Minibinder mutations against the sulfur relay protein TusB/DsrH

A tryptophan ends the chain of TusB/DsrH, a sulfur relay protein from Pseudoalteromonas, and its broad ring lay within the site addressed here. Just before it came a short beta strand, and nearby were an asparagine-rich loop and a helical leucine. No binding was measured: every structure and every outcome below was inferred by computation.

Target sequence: MSITVHIFSKPLRYYSNNFNLALIGERDKILLQQDACYDQARFAATFNKNLYMLETCSIARGISPANLVTLIDDLSWVDLLVASDKSITW

Starting binder, a 93-residue minibinder: MKIVKRKYKEEVDGNKVILEVKVIKIFGRIILIIIFKVNDEVDEPTFDFKNFEDLKERVKLLADNGYLNAKGYKKLEKQKKVIMDAIEELENQ

In the starting model, the binder's fifth strand paired with the target's strand through backbone hydrogen bonds, extending from target Asp85 to Thr89. The binder's first helix and the loop after it lay against target Leu23, Trp90, Asn18 and Asn20. A script chose the mutations, and each mutant was compared with the template, meaning the best design up to that point. All mutations were in the binder.

The first mutant combined D48S, F49M and L90A. On the fifth strand, binder Asp48 had paired its backbone with target Ser87, and binder Phe49 had rested against target Lys86. The binder's Leu90, in its second helix, had no lasting contact. Against the template, this mutant likely lost on binding by a wide margin. No reliable bound arrangement emerged. Serine could still supply the backbone groups, which made the missing aromatic ring a reasonable suspect, but the three effects could not be separated.

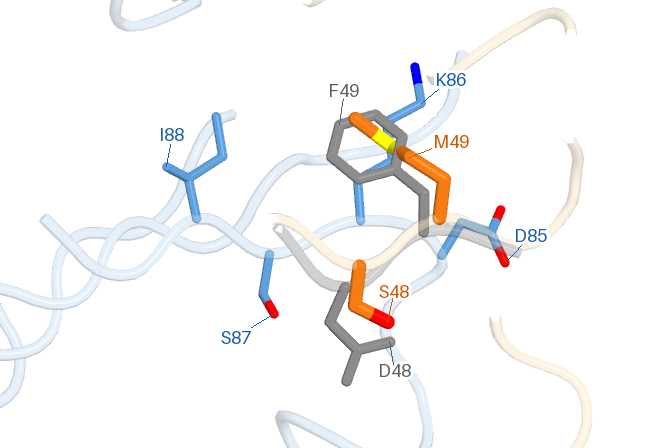
F49M and D48S laid onto the template's pose near target Asp85, Lys86, Ser87 and Ile88, with old side chains in gray, new ones in orange and target residues in blue. In every panel, a dashed line is a polar contact in that particular model; the discussion ignores those that don't recur across predictions.

F47S changed the fifth-strand phenylalanine that had leaned on target Ile88. The model indicated that this mutant should bind far less avidly than the template, and could not place it with confidence. A small, polar serine offers little to the branched hydrocarbon of isoleucine, so the loss of nonpolar packing beside the paired strands was the likely cause.

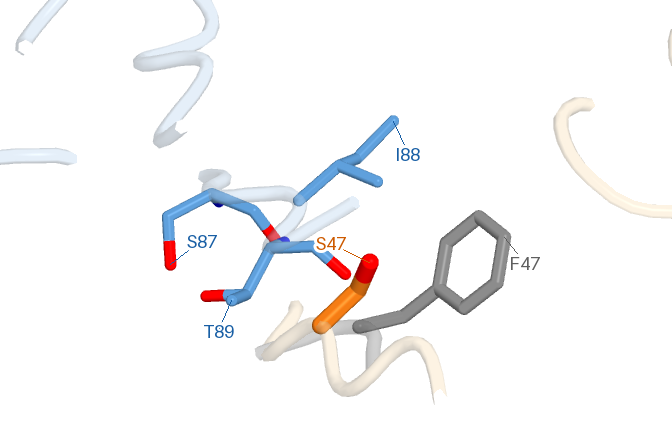
F47S laid onto the template's pose, with target Ser87, Ile88 and Thr89.

F49Q replaced the ring that had lain against target Lys86. The computed result was much weaker binding, with no dependable pose. Although lysine ends in a charge, most of its side chain is hydrocarbon and can lie along an aromatic face. A flexible, polar glutamine presumably could not provide that surface.

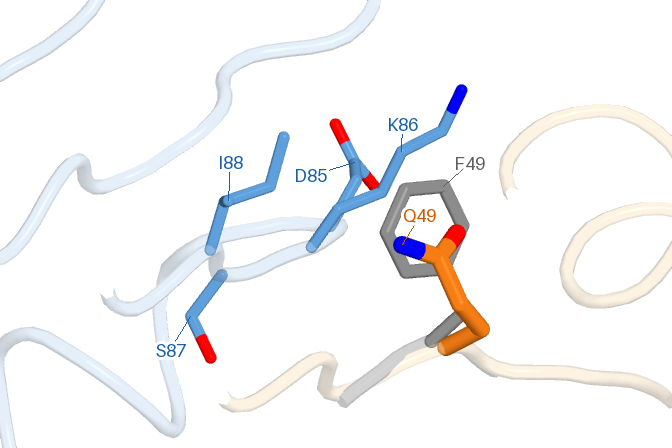
F49Q beside target Asp85, Lys86, Ser87 and Ile88.

P45A, F47M and G66A came together. Binder Pro45, in the loop before the fifth strand, had grazed target Thr89 and Trp90, while Phe47 had met target Ile88 and the loop residue Gly66 had no regular partner. Compared with the template, the combination was predicted to reduce affinity sharply. Its position on the target was unresolved. Methionine may have been a poor substitute for a rigid ring, but replacing proline and glycine also changes the shapes a loop prefers.

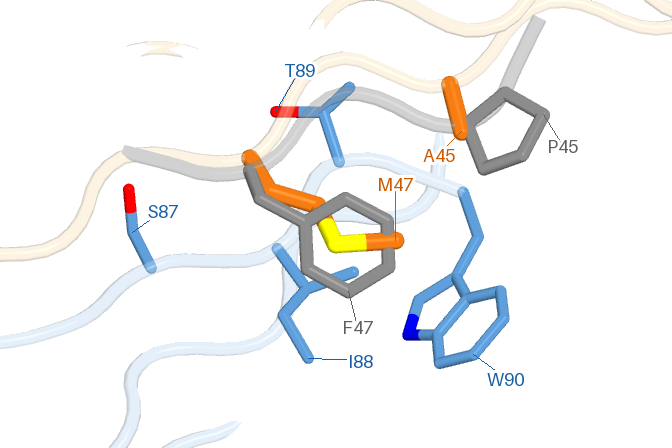
F47M and P45A laid onto the template's pose, with target Ser87, Ile88, Thr89 and Trp90.

T46A, F47L and D48S altered consecutive residues of the fifth strand. Binder Thr46 and Asp48 had formed backbone hydrogen bonds with target Thr89 and Ser87, respectively, with Phe47 on target Ile88 between them. In models of the complex, this mutant bound far less favorably than the template and had no convincing pose. Alanine favors strands less than threonine does, and leucine is smaller than phenylalanine, so both pairing and packing may have suffered.

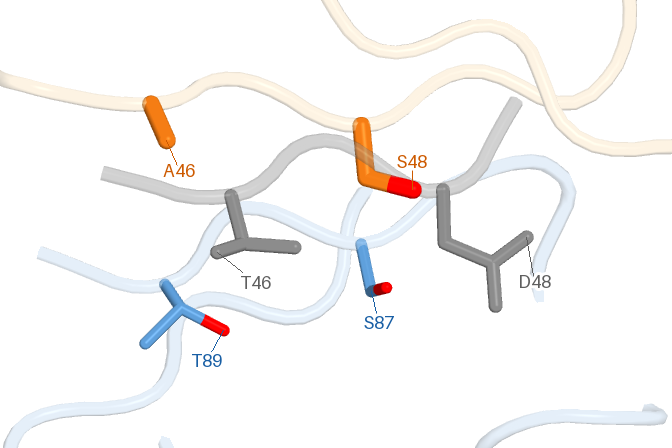
D48S and T46A, with target Ser87 and Thr89.

F49L put an aliphatic side chain where the binder's ring had touched target Lys86. Set against the template, it was likely to lose heavily on binding. The model gave no trustworthy placement. Together with F49Q, this suggested that hydrophobicity alone was insufficient here, and that the size or flat shape of phenylalanine mattered.

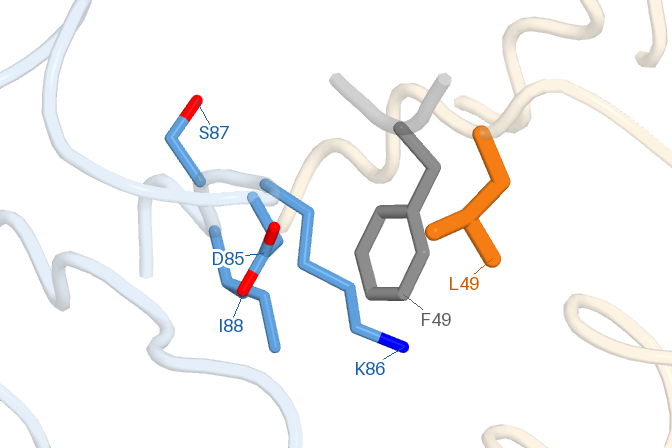
F49L beside target Asp85, Lys86, Ser87 and Ile88.

E44V changed a binder loop glutamate that had only brushed target Thr89. The mutant was expected to bind much less avidly than the template, and no well-defined complex was obtained. So faint a contact did not explain the result. A branched valine might have disturbed the loop leading into the pairing strand.

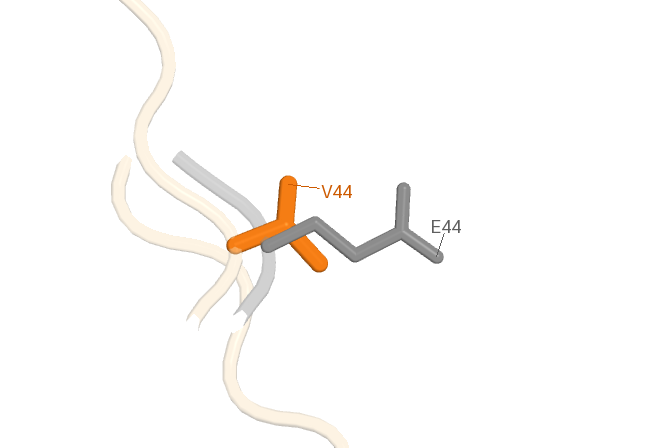
E44V, with no target residue near enough to be drawn.

R29E, D48E and L62M touched separate parts of the interface. Binder Arg29, on the third strand, had hydrogen-bonded to the backbone of target Ser84, Asp48 had paired with target Ser87, and Leu62, on the first helix, had contacted target Leu23 and Trp90. The calculation gave far weaker binding and no credible pose. Glutamate cannot donate a hydrogen bond as arginine does, and it may have been repelled by target Asp85, but no mutation was isolated. The starting design was still the template.

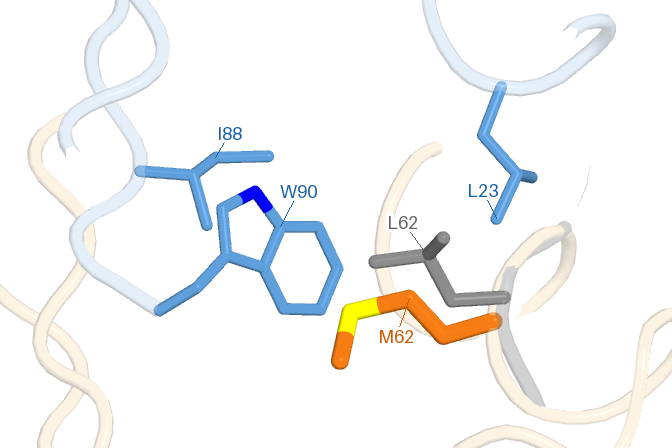
L62M laid onto the template's pose, with target Leu23, Ile88 and Trp90.

N69D added a negative charge in the loop after the binder's first helix, where Asn69 had made no persistent target contact. It was predicted to enhance affinity greatly and became the new template. Asp69 itself only skimmed target Asn18, but its neighbors changed. Binder Arg58 gained a hydrogen bond to the backbone of target Leu23, binder Asn65 settled against that leucine, and binder Tyr67 exchanged packing on target Asn18 for packing on Trp90. The benefit was probably indirect, through better seating of the helix and loop.

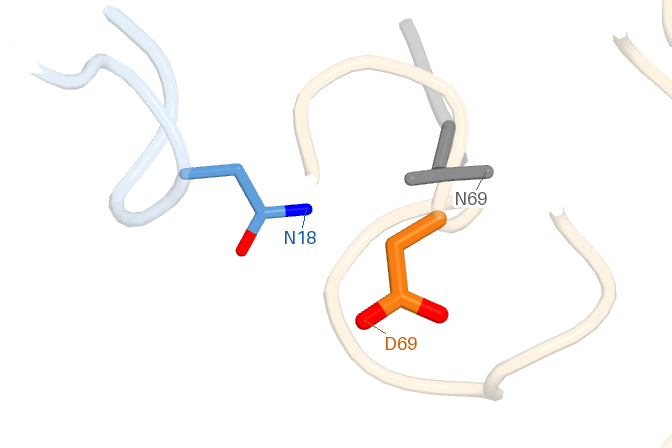
N69D near target Asn18, with the old binder laid onto the new pose.

I35T, made on the N69D template, changed a third-strand isoleucine that had no regular contact with the target. In the modelled complex, the mutant bound less favorably than the template. Thr35 made no steady contact either, yet the new links from binder Arg58 and Asn65 to target Leu23 disappeared, and binder Tyr67 returned from target Trp90 to Asn18. A smaller, more polar residue may have loosened the binder's internal support for the helix.

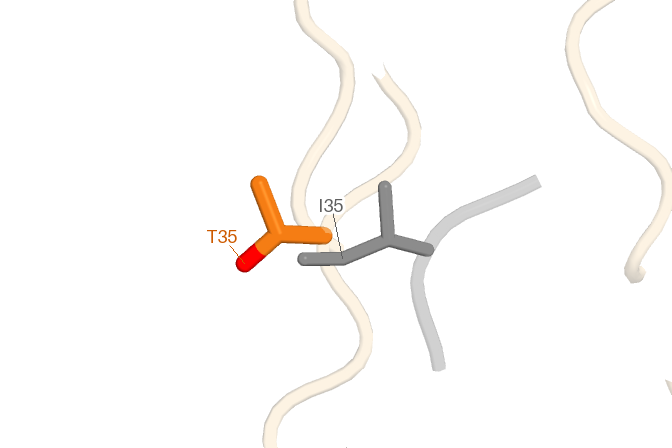
I35T, with no target residue within drawing range.

F47L was then tried alone, again at the binder position facing target Ile88. Against the template, it likely lost on binding. Leu47 still reached Ile88, but binder Phe49 lost the contact it made with that isoleucine in this template, and binder Arg58 lost its bond to the backbone of target Leu23. Leucine apparently preserved the local contact without holding the surroundings as phenylalanine had, consistent with the earlier mutants at this position.

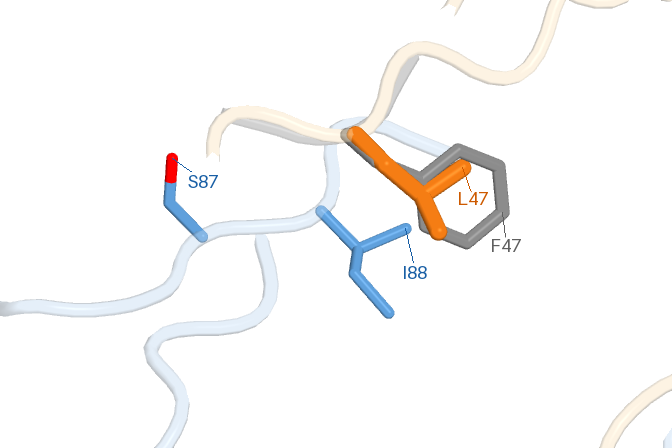
F47L beside target Ser87 and Ile88.

V4L enlarged a residue on the binder's first strand that had no sustained target contact. By prediction, this mutant should bind far less avidly than the template. Leu4 likewise stayed clear of the target. Binder Asp54 regained a salt bridge with target Lys86, and binder Tyr67 recovered contacts with target Asn18 and Asn20, but binder Arg58, Leu61 and Asn65 all lost their interactions with target Leu23. The larger side chain may have shifted the fold, and the recovered contacts seemingly could not make up for the loss around Leu23.

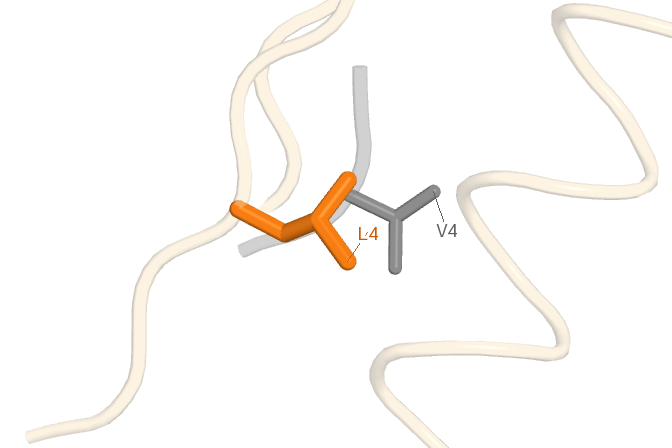
V4L, with no target residue close enough to appear.

F47V, F49N and A70I were introduced together. Binder Phe47 had touched target Ile88, Phe49 had touched both Lys86 and Ile88, and the loop residue Ala70 had just grazed target Asn18. Computed binding was much weaker, and the binder could not be reliably positioned. Removing both rings was the most plausible cause, given the single mutants, although a contribution from A70I could not be excluded.

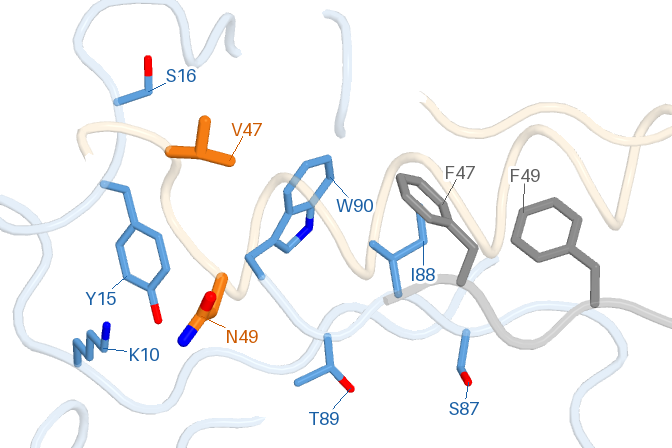
F49N and F47V laid onto the template's pose, with target Lys10, Tyr15, Ser16, Ser87, Ile88, Thr89 and Trp90.

N39G, R58Y and Q79L formed the next mutant. Binder Arg58, on the first helix, had hydrogen-bonded to target Thr4 and the Leu23 backbone while resting on Ile88. Neither the binder's loop Asn39 nor its second-helix Gln79 had a steady partner on the target. The set was predicted to enhance affinity, and all three joined N69D in the template. Tyr58 gave up the Thr4 bond, kept the Leu23 bond and Ile88 packing, and added target Trp90, which binder Phe47 now also reached. Tyrosine could suit this spot by combining a hydrogen-bond donor with a ring, while removing a positive charge near target Lys86. Gly39 and Leu79 made no lasting contacts, but indirect effects remained possible, so R58Y could not be given the credit alone.

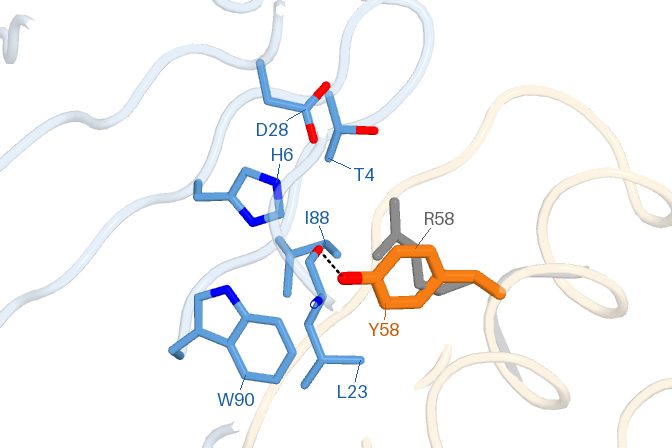
R58Y among target Thr4, His6, Leu23, Asp28, Ile88 and Trp90.

Y67R replaced the binder loop tyrosine that, in this template, lay against target Asn18, Leu23 and Trp90. In models of the complex, the mutant bound far less favorably than the template. Arg67 touched target Asn20 and Leu23 but missed Asn18 and Trp90, and binder Phe47 also lost Trp90. A flexible, charged side chain probably could not replace the ring that had bridged the target's loop and its nonpolar patch.

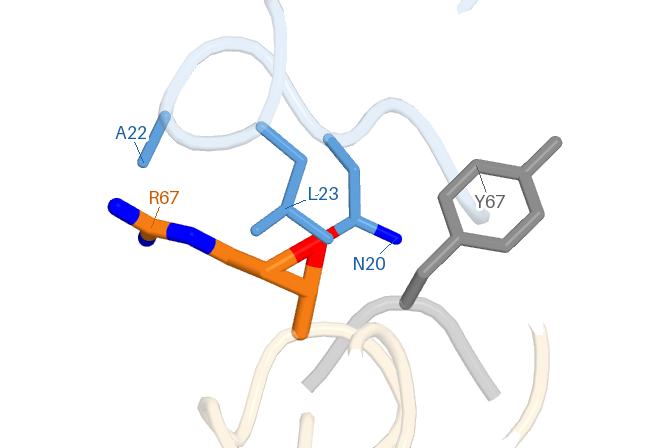
Y67R with target Asn20, Ala22 and Leu23, the old binder laid onto the new pose.

E20D shortened an acidic side chain on the binder's second strand, where Glu20 had no consistent target contact. Against the template, it likely won on binding, and it was kept. Asp20 had no steady contact either, but binder Glu41, on the fourth strand, gained hydrogen bonds to target Ser16 and to the side chain and backbone of Asn17. Meanwhile, binder Phe47 and Leu62 lost their packing on target Trp90, and binder Asn65 no longer packed against target Asn20. The new polar contacts may have outweighed these losses, though how the shorter side chain produced them was unclear.

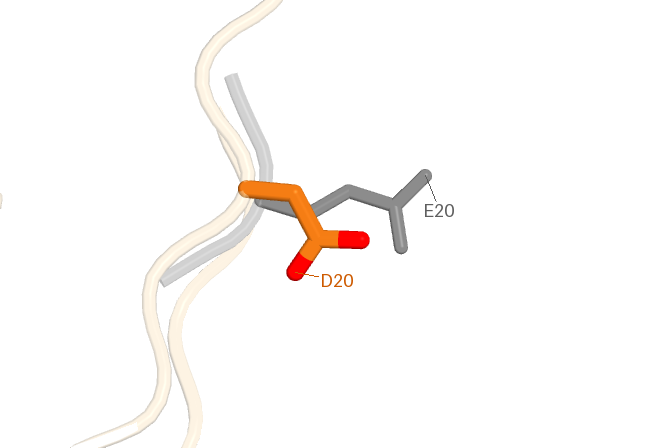
E20D, with no target residue near enough to be shown.

The best design overall carried E20D, N39G, R58Y, N69D and Q79L. It was predicted to bind far better than the starting design, with a confidently modelled interface.

Final sequence: MKIVKRKYKEEVDGNKVILDVKVIKIFGRIILIIIFKVGDEVDEPTFDFKNFEDLKEYVKLLADNGYLDAKGYKKLEKLKKVIMDAIEELENQ

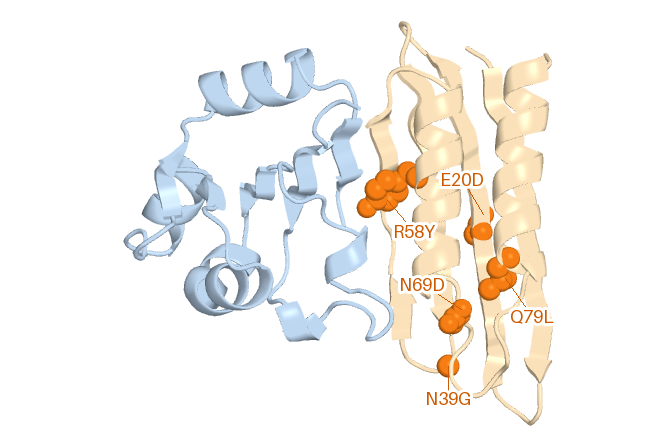
The whole final complex, with the target in pale blue, the binder in pale orange and the side chains that differ from the start as orange spheres.

The predictions favored a binder that paired its backbone with the target's strand, through binder Thr46, Asp48 and Lys50 opposite target Thr89, Ser87 and Asp85. Lys50 also formed a salt bridge with Asp85, and binder Arg29 bonded to the target's Ser84 backbone. Beside this pairing, they favored phenylalanine at binder positions 47 and 49, covering target Ile88 and Lys86. Every mutant that replaced either ring had poorer predicted binding, even with leucine.

Around target Leu23 and Trp90, the models favored the ring of binder Tyr67 over arginine, with binder Leu62 on Leu23. At position 58, the better designs had a side chain that could pack on target Ile88 and hydrogen-bond to the Leu23 backbone. The target's loop from Ser16 to Asn20 was met by polar groups, including the side chain of binder Glu41 and the backbones of Asn65, Tyr67 and Asp69. Aspartate was favored at binder positions 69 and 20, apparently for largely indirect reasons. The predictions argued against removing the interface rings, against valine at binder position 44, and against mutations such as V4L and I35T, which lay away from the target yet weakened the modelled hold on Leu23.